The target is an HNH endonuclease.

Target sequence: MSNRLPCINPRCRRTAAAEKYPGSDEIICNGCYKSLPPALRQRWKTLTGRNRKLNRLHKKGAYRVPERNRQWWRISIRYDRAWTAFWLSLKLYFNQSETPVGIEDFLKENGIV

Starting minibinder sequence: SEFWIEGINAIAEANPGLSWREFARRALLLEELSGYVSRREHDRYVAEILASGDPRAAAKRAVREARRREQ

All structures here, and whether each change helps or harms binding, are computed predictions that no measurement has confirmed.

## Mutant 1: Asn9

The starting design is the first parent, and this mutant puts arginine in place of its Asn9, a helix 1 residue that hydrogen-bonds to the target's Asn69 and Trp73. By the model, the mutant is far less likely to bind. It has no reliable placement on the target, perhaps because the long, charged arginine cannot fit where a short amide makes its bonds.

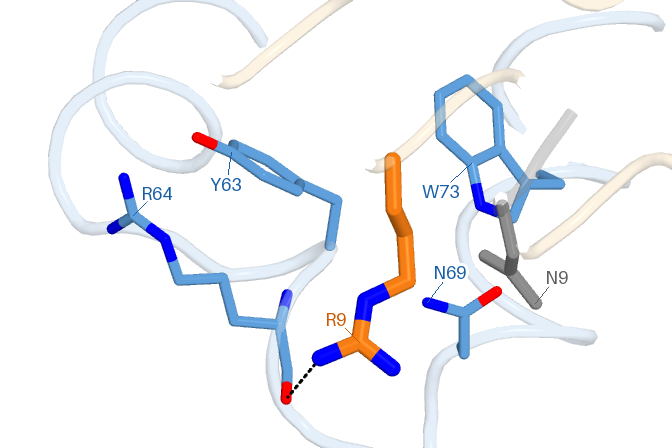
Arginine (orange) in place of binder Asn9 (gray), with target Tyr63, Arg64, Asn69 and Trp73 in blue. Each close-up shows one of several predicted models, with close polar atoms joined by dashes; the description keeps to bonds found in a majority of the models.

## Mutant 2: Glu31

Tryptophan goes in place of Glu31, which sits on the binder's helix 2, rests against target Ile77 and forms a salt bridge with Arg81. The model rates this mutant as probably less likely to bind, and the parent stays. Tryptophan still meets Ile77, but its neutral ring cannot replace the charge pairing, which may account for the apparent loss.

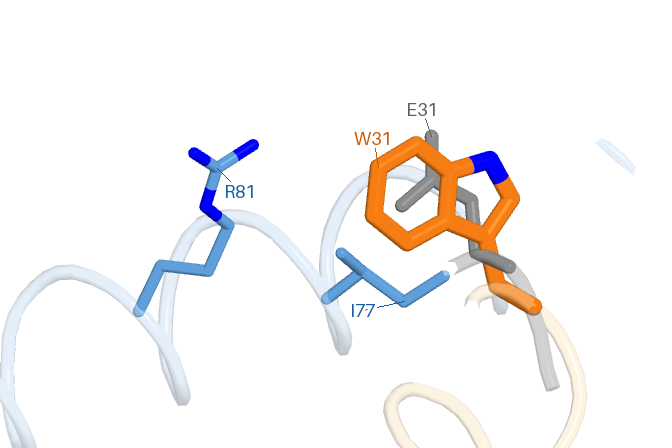
Tryptophan in place of binder Glu31, with target Ile77 and Arg81.

## Mutant 3: Ala27

Here leucine stands in place of Ala27, whose methyl group on helix 2 lies against target Ile77. Binding becomes far less likely in the model, which finds no dependable arrangement of the complex. A plausible reading is that the helices approach too closely here to admit a larger side chain.

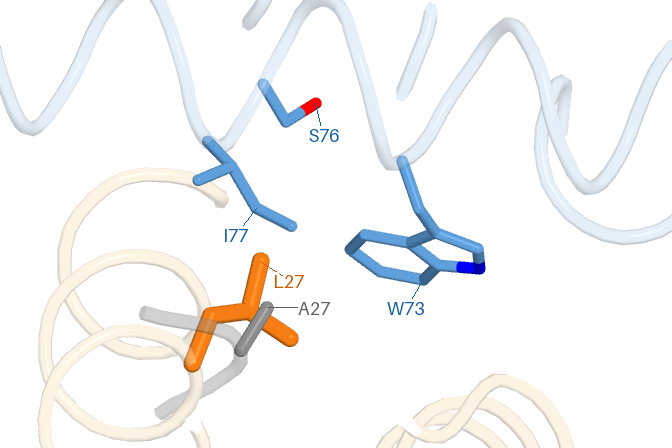
Leucine in place of binder Ala27, with target Trp73, Ser76 and Ile77.

## Mutant 4: Arg56

On the binder's helix 4, leucine goes in place of Arg56, which hydrogen-bonds to the backbone of target Gly23. This mutant is more likely to bind, by the model, and becomes the parent. Leu56 makes no lasting contact with the target, so the contacts do not explain the gain, though the old hydrogen bond appears dispensable.

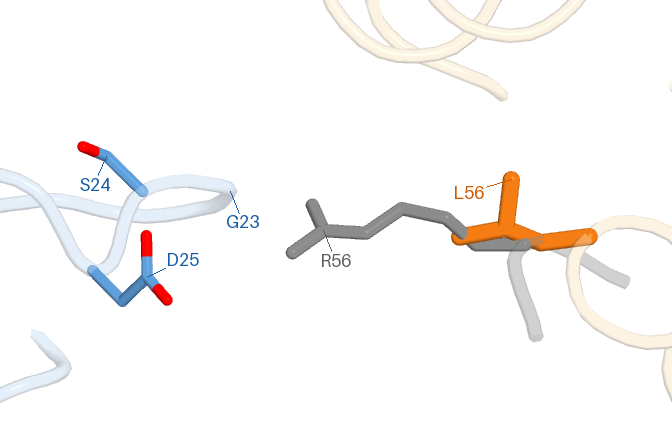
Leucine in place of binder Arg56, with target Gly23, Ser24 and Asp25.

## Mutant 5: Asn9

This mutant has histidine in place of Asn9, the binder's hydrogen-bonding partner for target Asn69 and Trp73. The model judges it far less likely to bind and cannot place it with confidence. Histidine, like arginine, can form hydrogen bonds, so the site seems to require the size and geometry of asparagine as well as its polarity.

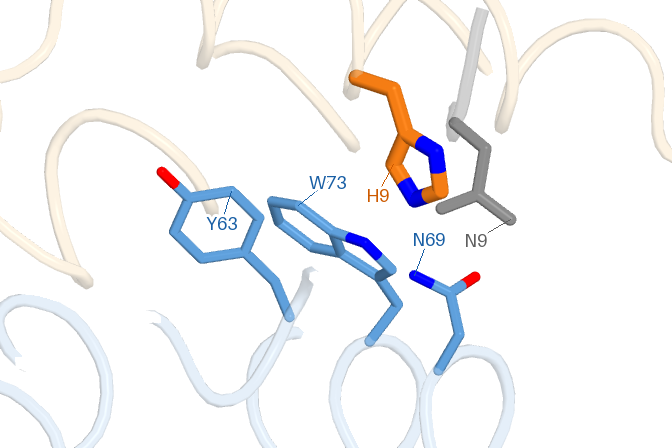
Histidine in place of binder Asn9, with target Tyr63, Asn69 and Trp73.

## Mutant 6: Ile8

Valine goes in place of Ile8, a helix 1 residue that leans on target Trp73. The result is less likely to bind, according to the model. Valine still touches Trp73, and elsewhere binder Glu13 gains a salt bridge with target Arg64 and binder Trp20 a backbone hydrogen bond to target Asn55. Being a carbon smaller, valine may cover the Trp73 ring less fully.

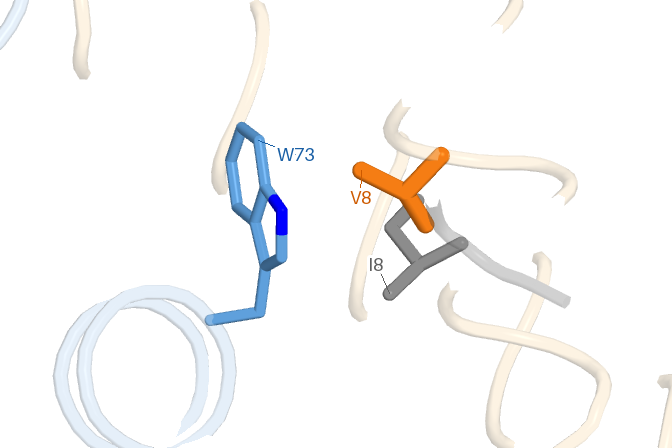
Valine in place of binder Ile8, with target Trp73.

## Mutant 7: Glu2 and Leu28

The binder takes glycine in place of Glu2 and proline in place of Leu28. Glu2, in a loop, forms salt bridges with target Arg70 and Arg74, while Leu28, on helix 2, lies against target Ile77, Asp80 and Arg81. By the model, binding is far less likely, and no trustworthy complex emerges. Glycine removes a complementary charge and proline tends to break helices, so either or both could be responsible.

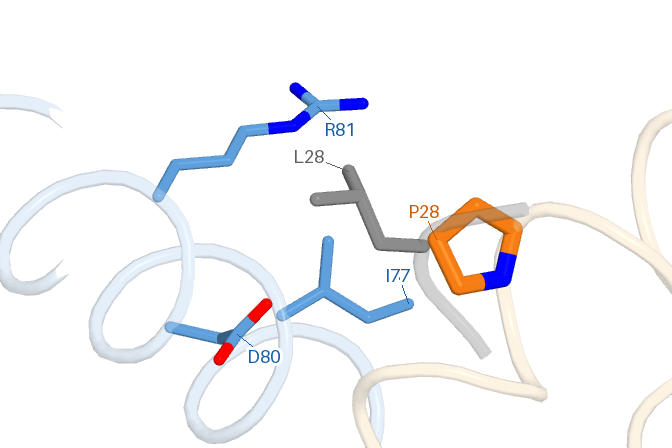
Proline in place of binder Leu28, with target Ile77, Asp80 and Arg81.

## Mutant 8: Trp4 and Trp20

The mutations are tyrosine in place of Trp4 and asparagine in place of Trp20. On helix 1, Trp4 touches target Trp73 and Ile77. On helix 2, Trp20 nestles among target Asn51, Leu54, Asn55, His58, Trp72, Ser76 and Tyr79, with a hydrogen bond to Ser76. The model finds this mutant far less likely to bind and gives it no reliable position. A small polar residue would leave the Trp20 pocket underfilled, although the change at position 4 may contribute.

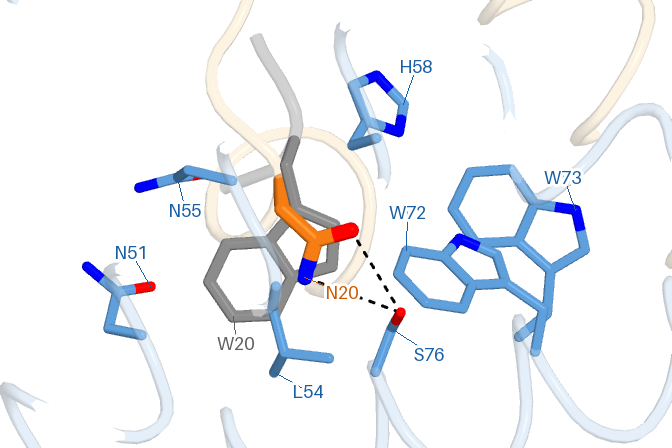
Asparagine in place of binder Trp20, with target Asn51, Leu54, Asn55, His58, Trp72, Trp73 and Ser76.

## Mutant 9: Ser19

Tyrosine goes in place of Ser19, a binder loop residue that only grazes target His58. This mutant is less likely to bind, by the model. Tyrosine hydrogen-bonds to target Asn51 and lies against Asn51 and Asn55. Binder Glu13 gains a salt bridge with target Arg64, and binder Trp20 a backbone hydrogen bond to Asn55. Binder Arg25, however, trades its salt bridge with target Asp80 for a hydrogen bond to the backbone of target Gly23, an exchange that may outweigh the added contacts.

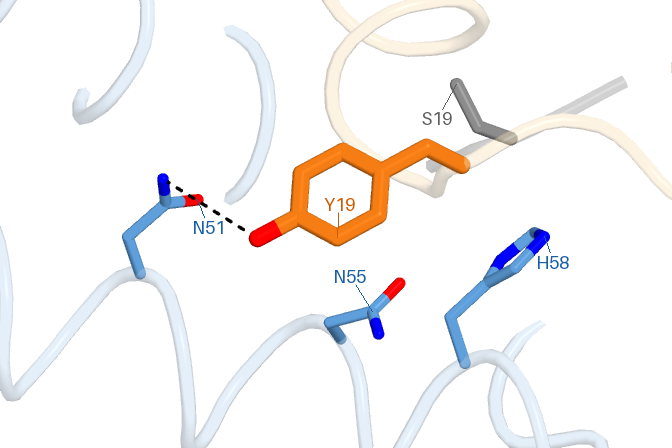
Tyrosine in place of binder Ser19, with target Asn51, Asn55 and His58.

## Mutant 10: Phe23 and Leu28

Helix 2 receives leucine in place of Phe23 and serine in place of Leu28. Phe23 contacts target His58 and Trp73, and Leu28 contacts target Ile77, Asp80 and Arg81. Together the mutations make binding more likely in the model, and both pass into the new parent. Leu23 keeps only Trp73, Ser28 touches and hydrogen-bonds to Asp80, and binder Glu13 pairs with target Arg64. A hydroxyl may suit the charged surroundings, or leucine may fit more easily beside Trp73, but neither mutation can be credited alone.

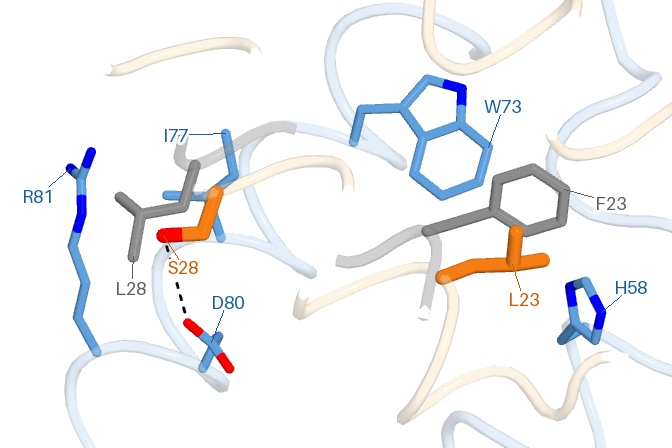
Serine in place of binder Leu28 and leucine in place of Phe23, with target His58, Trp73, Ile77, Asp80 and Arg81.

## Mutant 11: Leu23 and Gln71

Isoleucine goes in place of Leu23, which touches target Trp73, and histidine in place of Gln71, the binder's last residue, which has no consistent target contact. The modelled likelihood of binding is about the same, so the parent is kept. Ile23 reaches target His58 as well as Trp73, His71 stays free, and binder Glu13 settles against target Arg64. Either aliphatic isomer seems adequate at position 23.

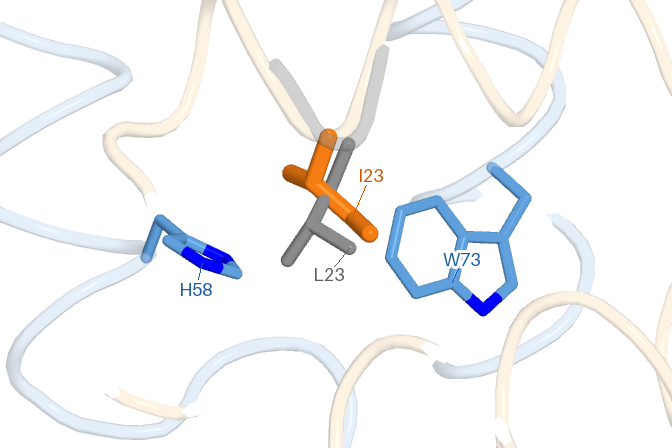
Isoleucine in place of binder Leu23, with target His58 and Trp73.

## Mutant 12: Trp20

This mutant carries phenylalanine in place of Trp20. The tryptophan occupies the target pocket of Asn51, Leu54, Asn55, His58, Trp72, Ser76 and Tyr79, with a hydrogen bond to Ser76 and a backbone hydrogen bond to Asn55. By the model, the mutant is more likely to bind, and it takes over as parent. Phe20 gives up the Asn51 contact and the Ser76 hydrogen bond but keeps the rest, while binder Leu18 gains a backbone hydrogen bond to His58. The smaller ring may fill the pocket well enough while letting the neighboring loop draw closer.

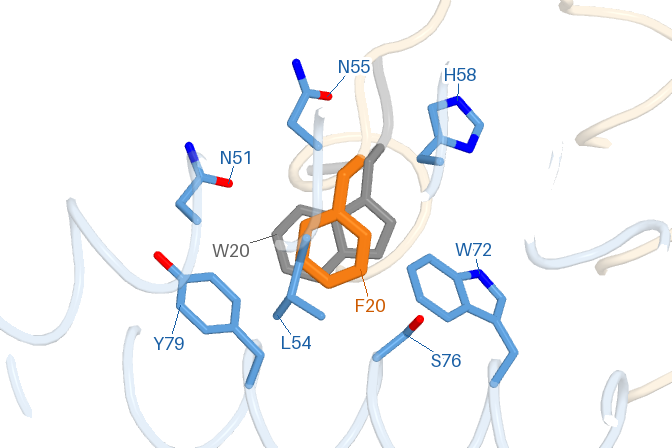
Phenylalanine in place of binder Trp20, with target Asn51, Leu54, Asn55, His58, Trp72, Ser76 and Tyr79.

## Mutant 13: Glu13

On helix 1, arginine goes in place of Glu13, which hydrogen-bonds to target Tyr63 and forms a salt bridge with Arg64. The model finds the mutant about as likely to bind as the parent, which stays. Arg13 merely brushes Tyr63. The lost bonds apparently add little, as is common where water competes for polar groups.

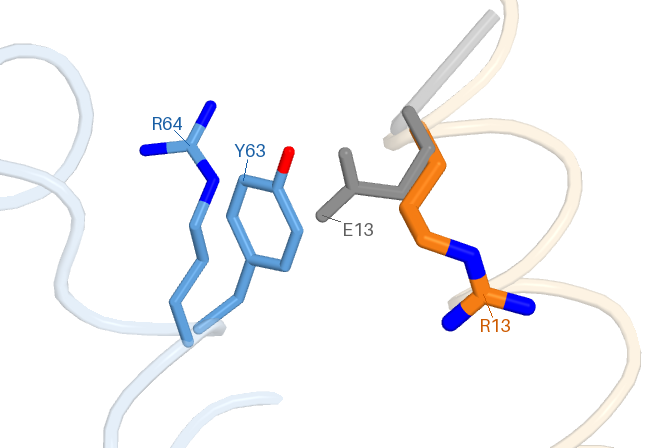
Arginine in place of binder Glu13, with target Tyr63 and Arg64.

## Mutant 14: Ile8 and Ala27

Glutamine stands in place of Ile8, which rests on target Trp73, and phenylalanine in place of Ala27, which rests on target Ile77. This pair is far less likely to bind, by the model. Gln8 still meets Trp73, while Phe27 contacts Trp73 instead of Ile77. Binder Leu18 loses its backbone bond to target His58, although binder Leu23 now touches His58 and binder Arg25 pairs with target Glu26. Crowding at position 27 would agree with the earlier leucine result, but a polar residue at position 8 may also cost something.

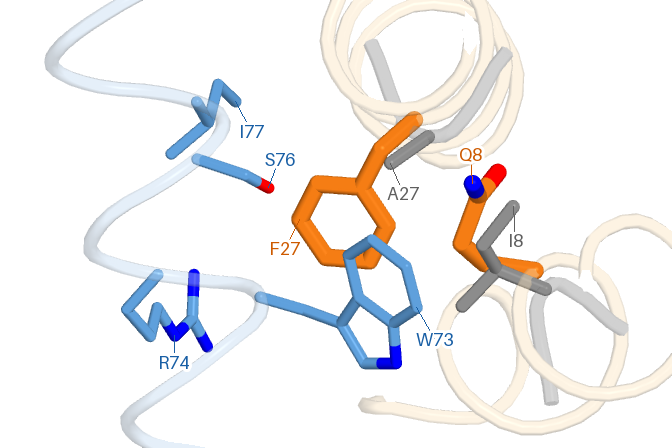
Phenylalanine in place of binder Ala27 and glutamine in place of Ile8, with target Trp73, Arg74, Ser76 and Ile77.

## Mutant 15: Leu18 and Ser28

The binder takes isoleucine in place of Leu18, whose backbone bonds to target His58, and valine in place of Ser28, which hydrogen-bonds to target Asp80. Binding is about equally likely in the model, and neither mutation is retained. Ile18 preserves the backbone bond, and Val28 lies against target Ile77 and Asp80. Binder Arg21 adds contacts with target Asn51 and Tyr79, and binder Arg25 pairs with target Glu26. The serine's hydrogen bond therefore looks replaceable.

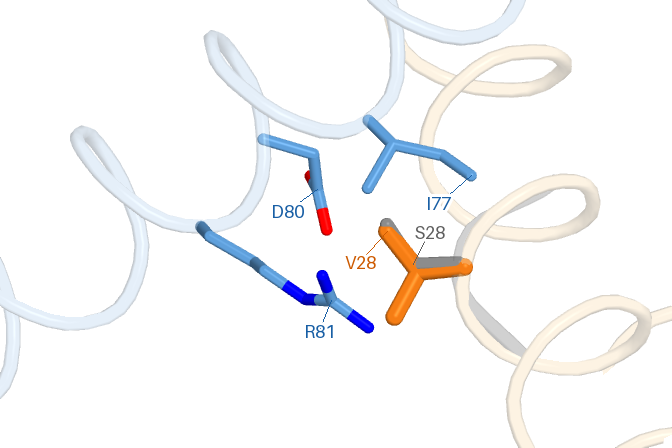
Valine in place of binder Ser28, with target Ile77, Asp80 and Arg81.

## Mutant 16: Glu13 and Glu22

Arginine in place of Glu13 is now combined with isoleucine in place of Glu22. Glu13 bonds to target Tyr63 and Arg64, whereas Glu22, on helix 2, scarcely reaches target Pro22. The model sees little change in the likelihood of binding, and the parent stands. Arg13 only skims Tyr63, as Ile22 does Pro22, while binder Arg25 and Lys60 gain salt bridges with target Glu26 and Asp25, respectively. Neither glutamate appears essential.

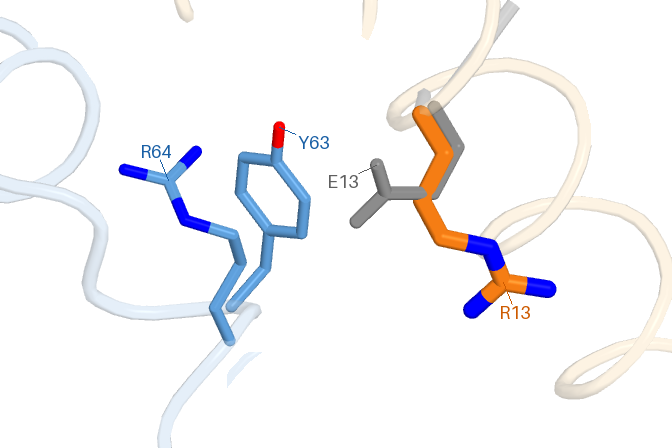
Arginine in place of binder Glu13, with target Tyr63 and Arg64.

## Mutant 17: Ser28

Arginine goes in place of Ser28, the helix 2 residue hydrogen-bonded to target Asp80. By the model, this mutant is roughly as likely to bind, and it is not carried forward. Arg28 forms a salt bridge with Asp80 and lies along target Ile77, Asp80 and Arg81. The cost of ordering a long side chain near the positive Arg81 may offset these contacts.

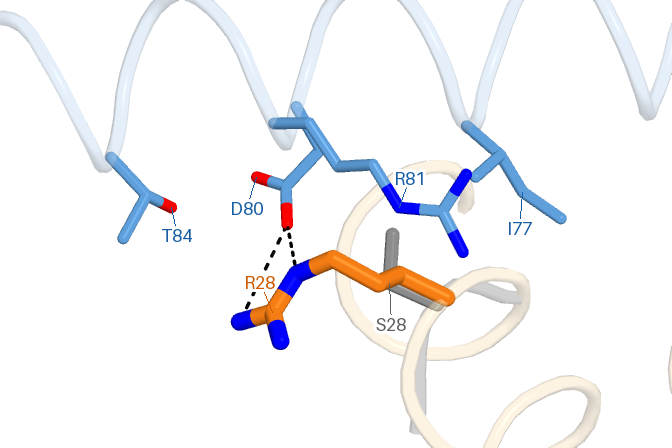
Arginine in place of binder Ser28, with target Ile77, Asp80, Arg81 and Thr84.

## Mutant 18: Arg21

Histidine goes in place of Arg21, which extends from helix 2 onto target Trp83. The predicted likelihood of binding hardly moves, so the parent remains. His21 keeps Trp83, touches target Tyr79 and hydrogen-bonds to target Glu26 and Tyr79. Binder Ala24 also gains Tyr79, but binder Ala27 loses target Ile77, so gains and losses may cancel.

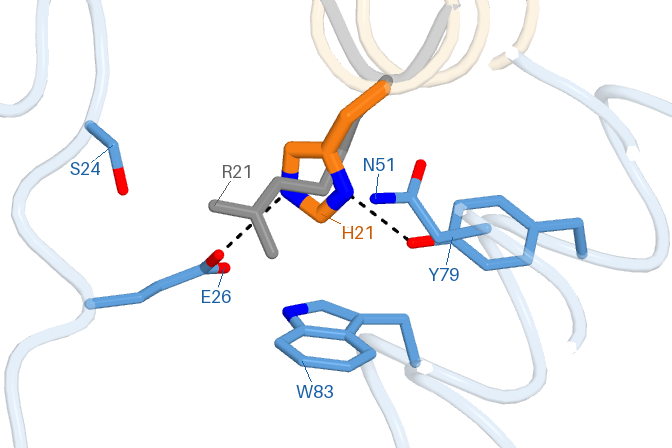
Histidine in place of binder Arg21, with target Ser24, Glu26, Asn51, Tyr79 and Trp83.

## What the target wants

The best design overall is mutant 12, which the model rates far more likely to bind than the start. It carries leucine in place of Arg56, leucine in place of Phe23, serine in place of Leu28 and phenylalanine in place of Trp20.

Final sequence: SEFWIEGINAIAEANPGLSFRELARRASLLEELSGYVSRREHDRYVAEILASGDPLAAAKRAVREARRREQ

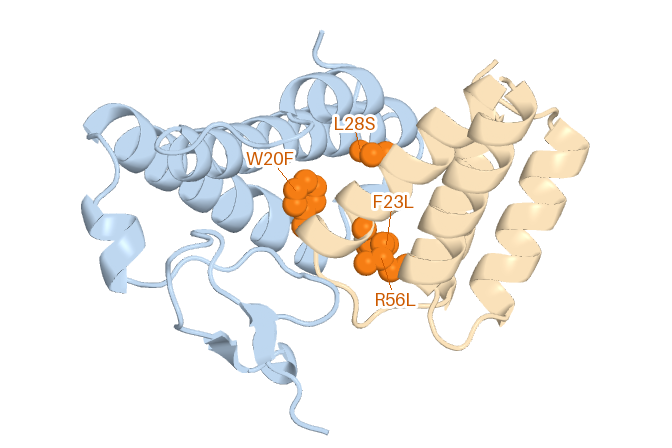
The whole final complex, with the target pale blue, the binder pale orange and the side chains that differ from the start as orange spheres.

The predictions favor a binder whose first two helices cover target Trp73 and Ile77 with closely fitted nonpolar side chains: Trp4, isoleucine rather than valine at position 8, leucine or isoleucine at 23, and a small alanine at 27. They favor an aromatic ring at position 20, with phenylalanine ahead of tryptophan, and asparagine at 9 to bond with target Asn69 and Trp73. Glutamate at 31, facing target Arg81, is probably worth keeping. The same may hold for Glu2, facing target Arg70 and Arg74, though it is never changed alone.

Binder positions 13, 21 and 22 appear more tolerant, serine, valine and arginine all serve at 28, and leucine is preferred to arginine at 56. The predictions argue against bulkier residues at 9 or 27 and tyrosine at 19, and, from paired mutations only, against proline within helix 2 or a small polar residue at 20. Overall, they favor a close fit at the sensitive positions over extra contacts around the edges.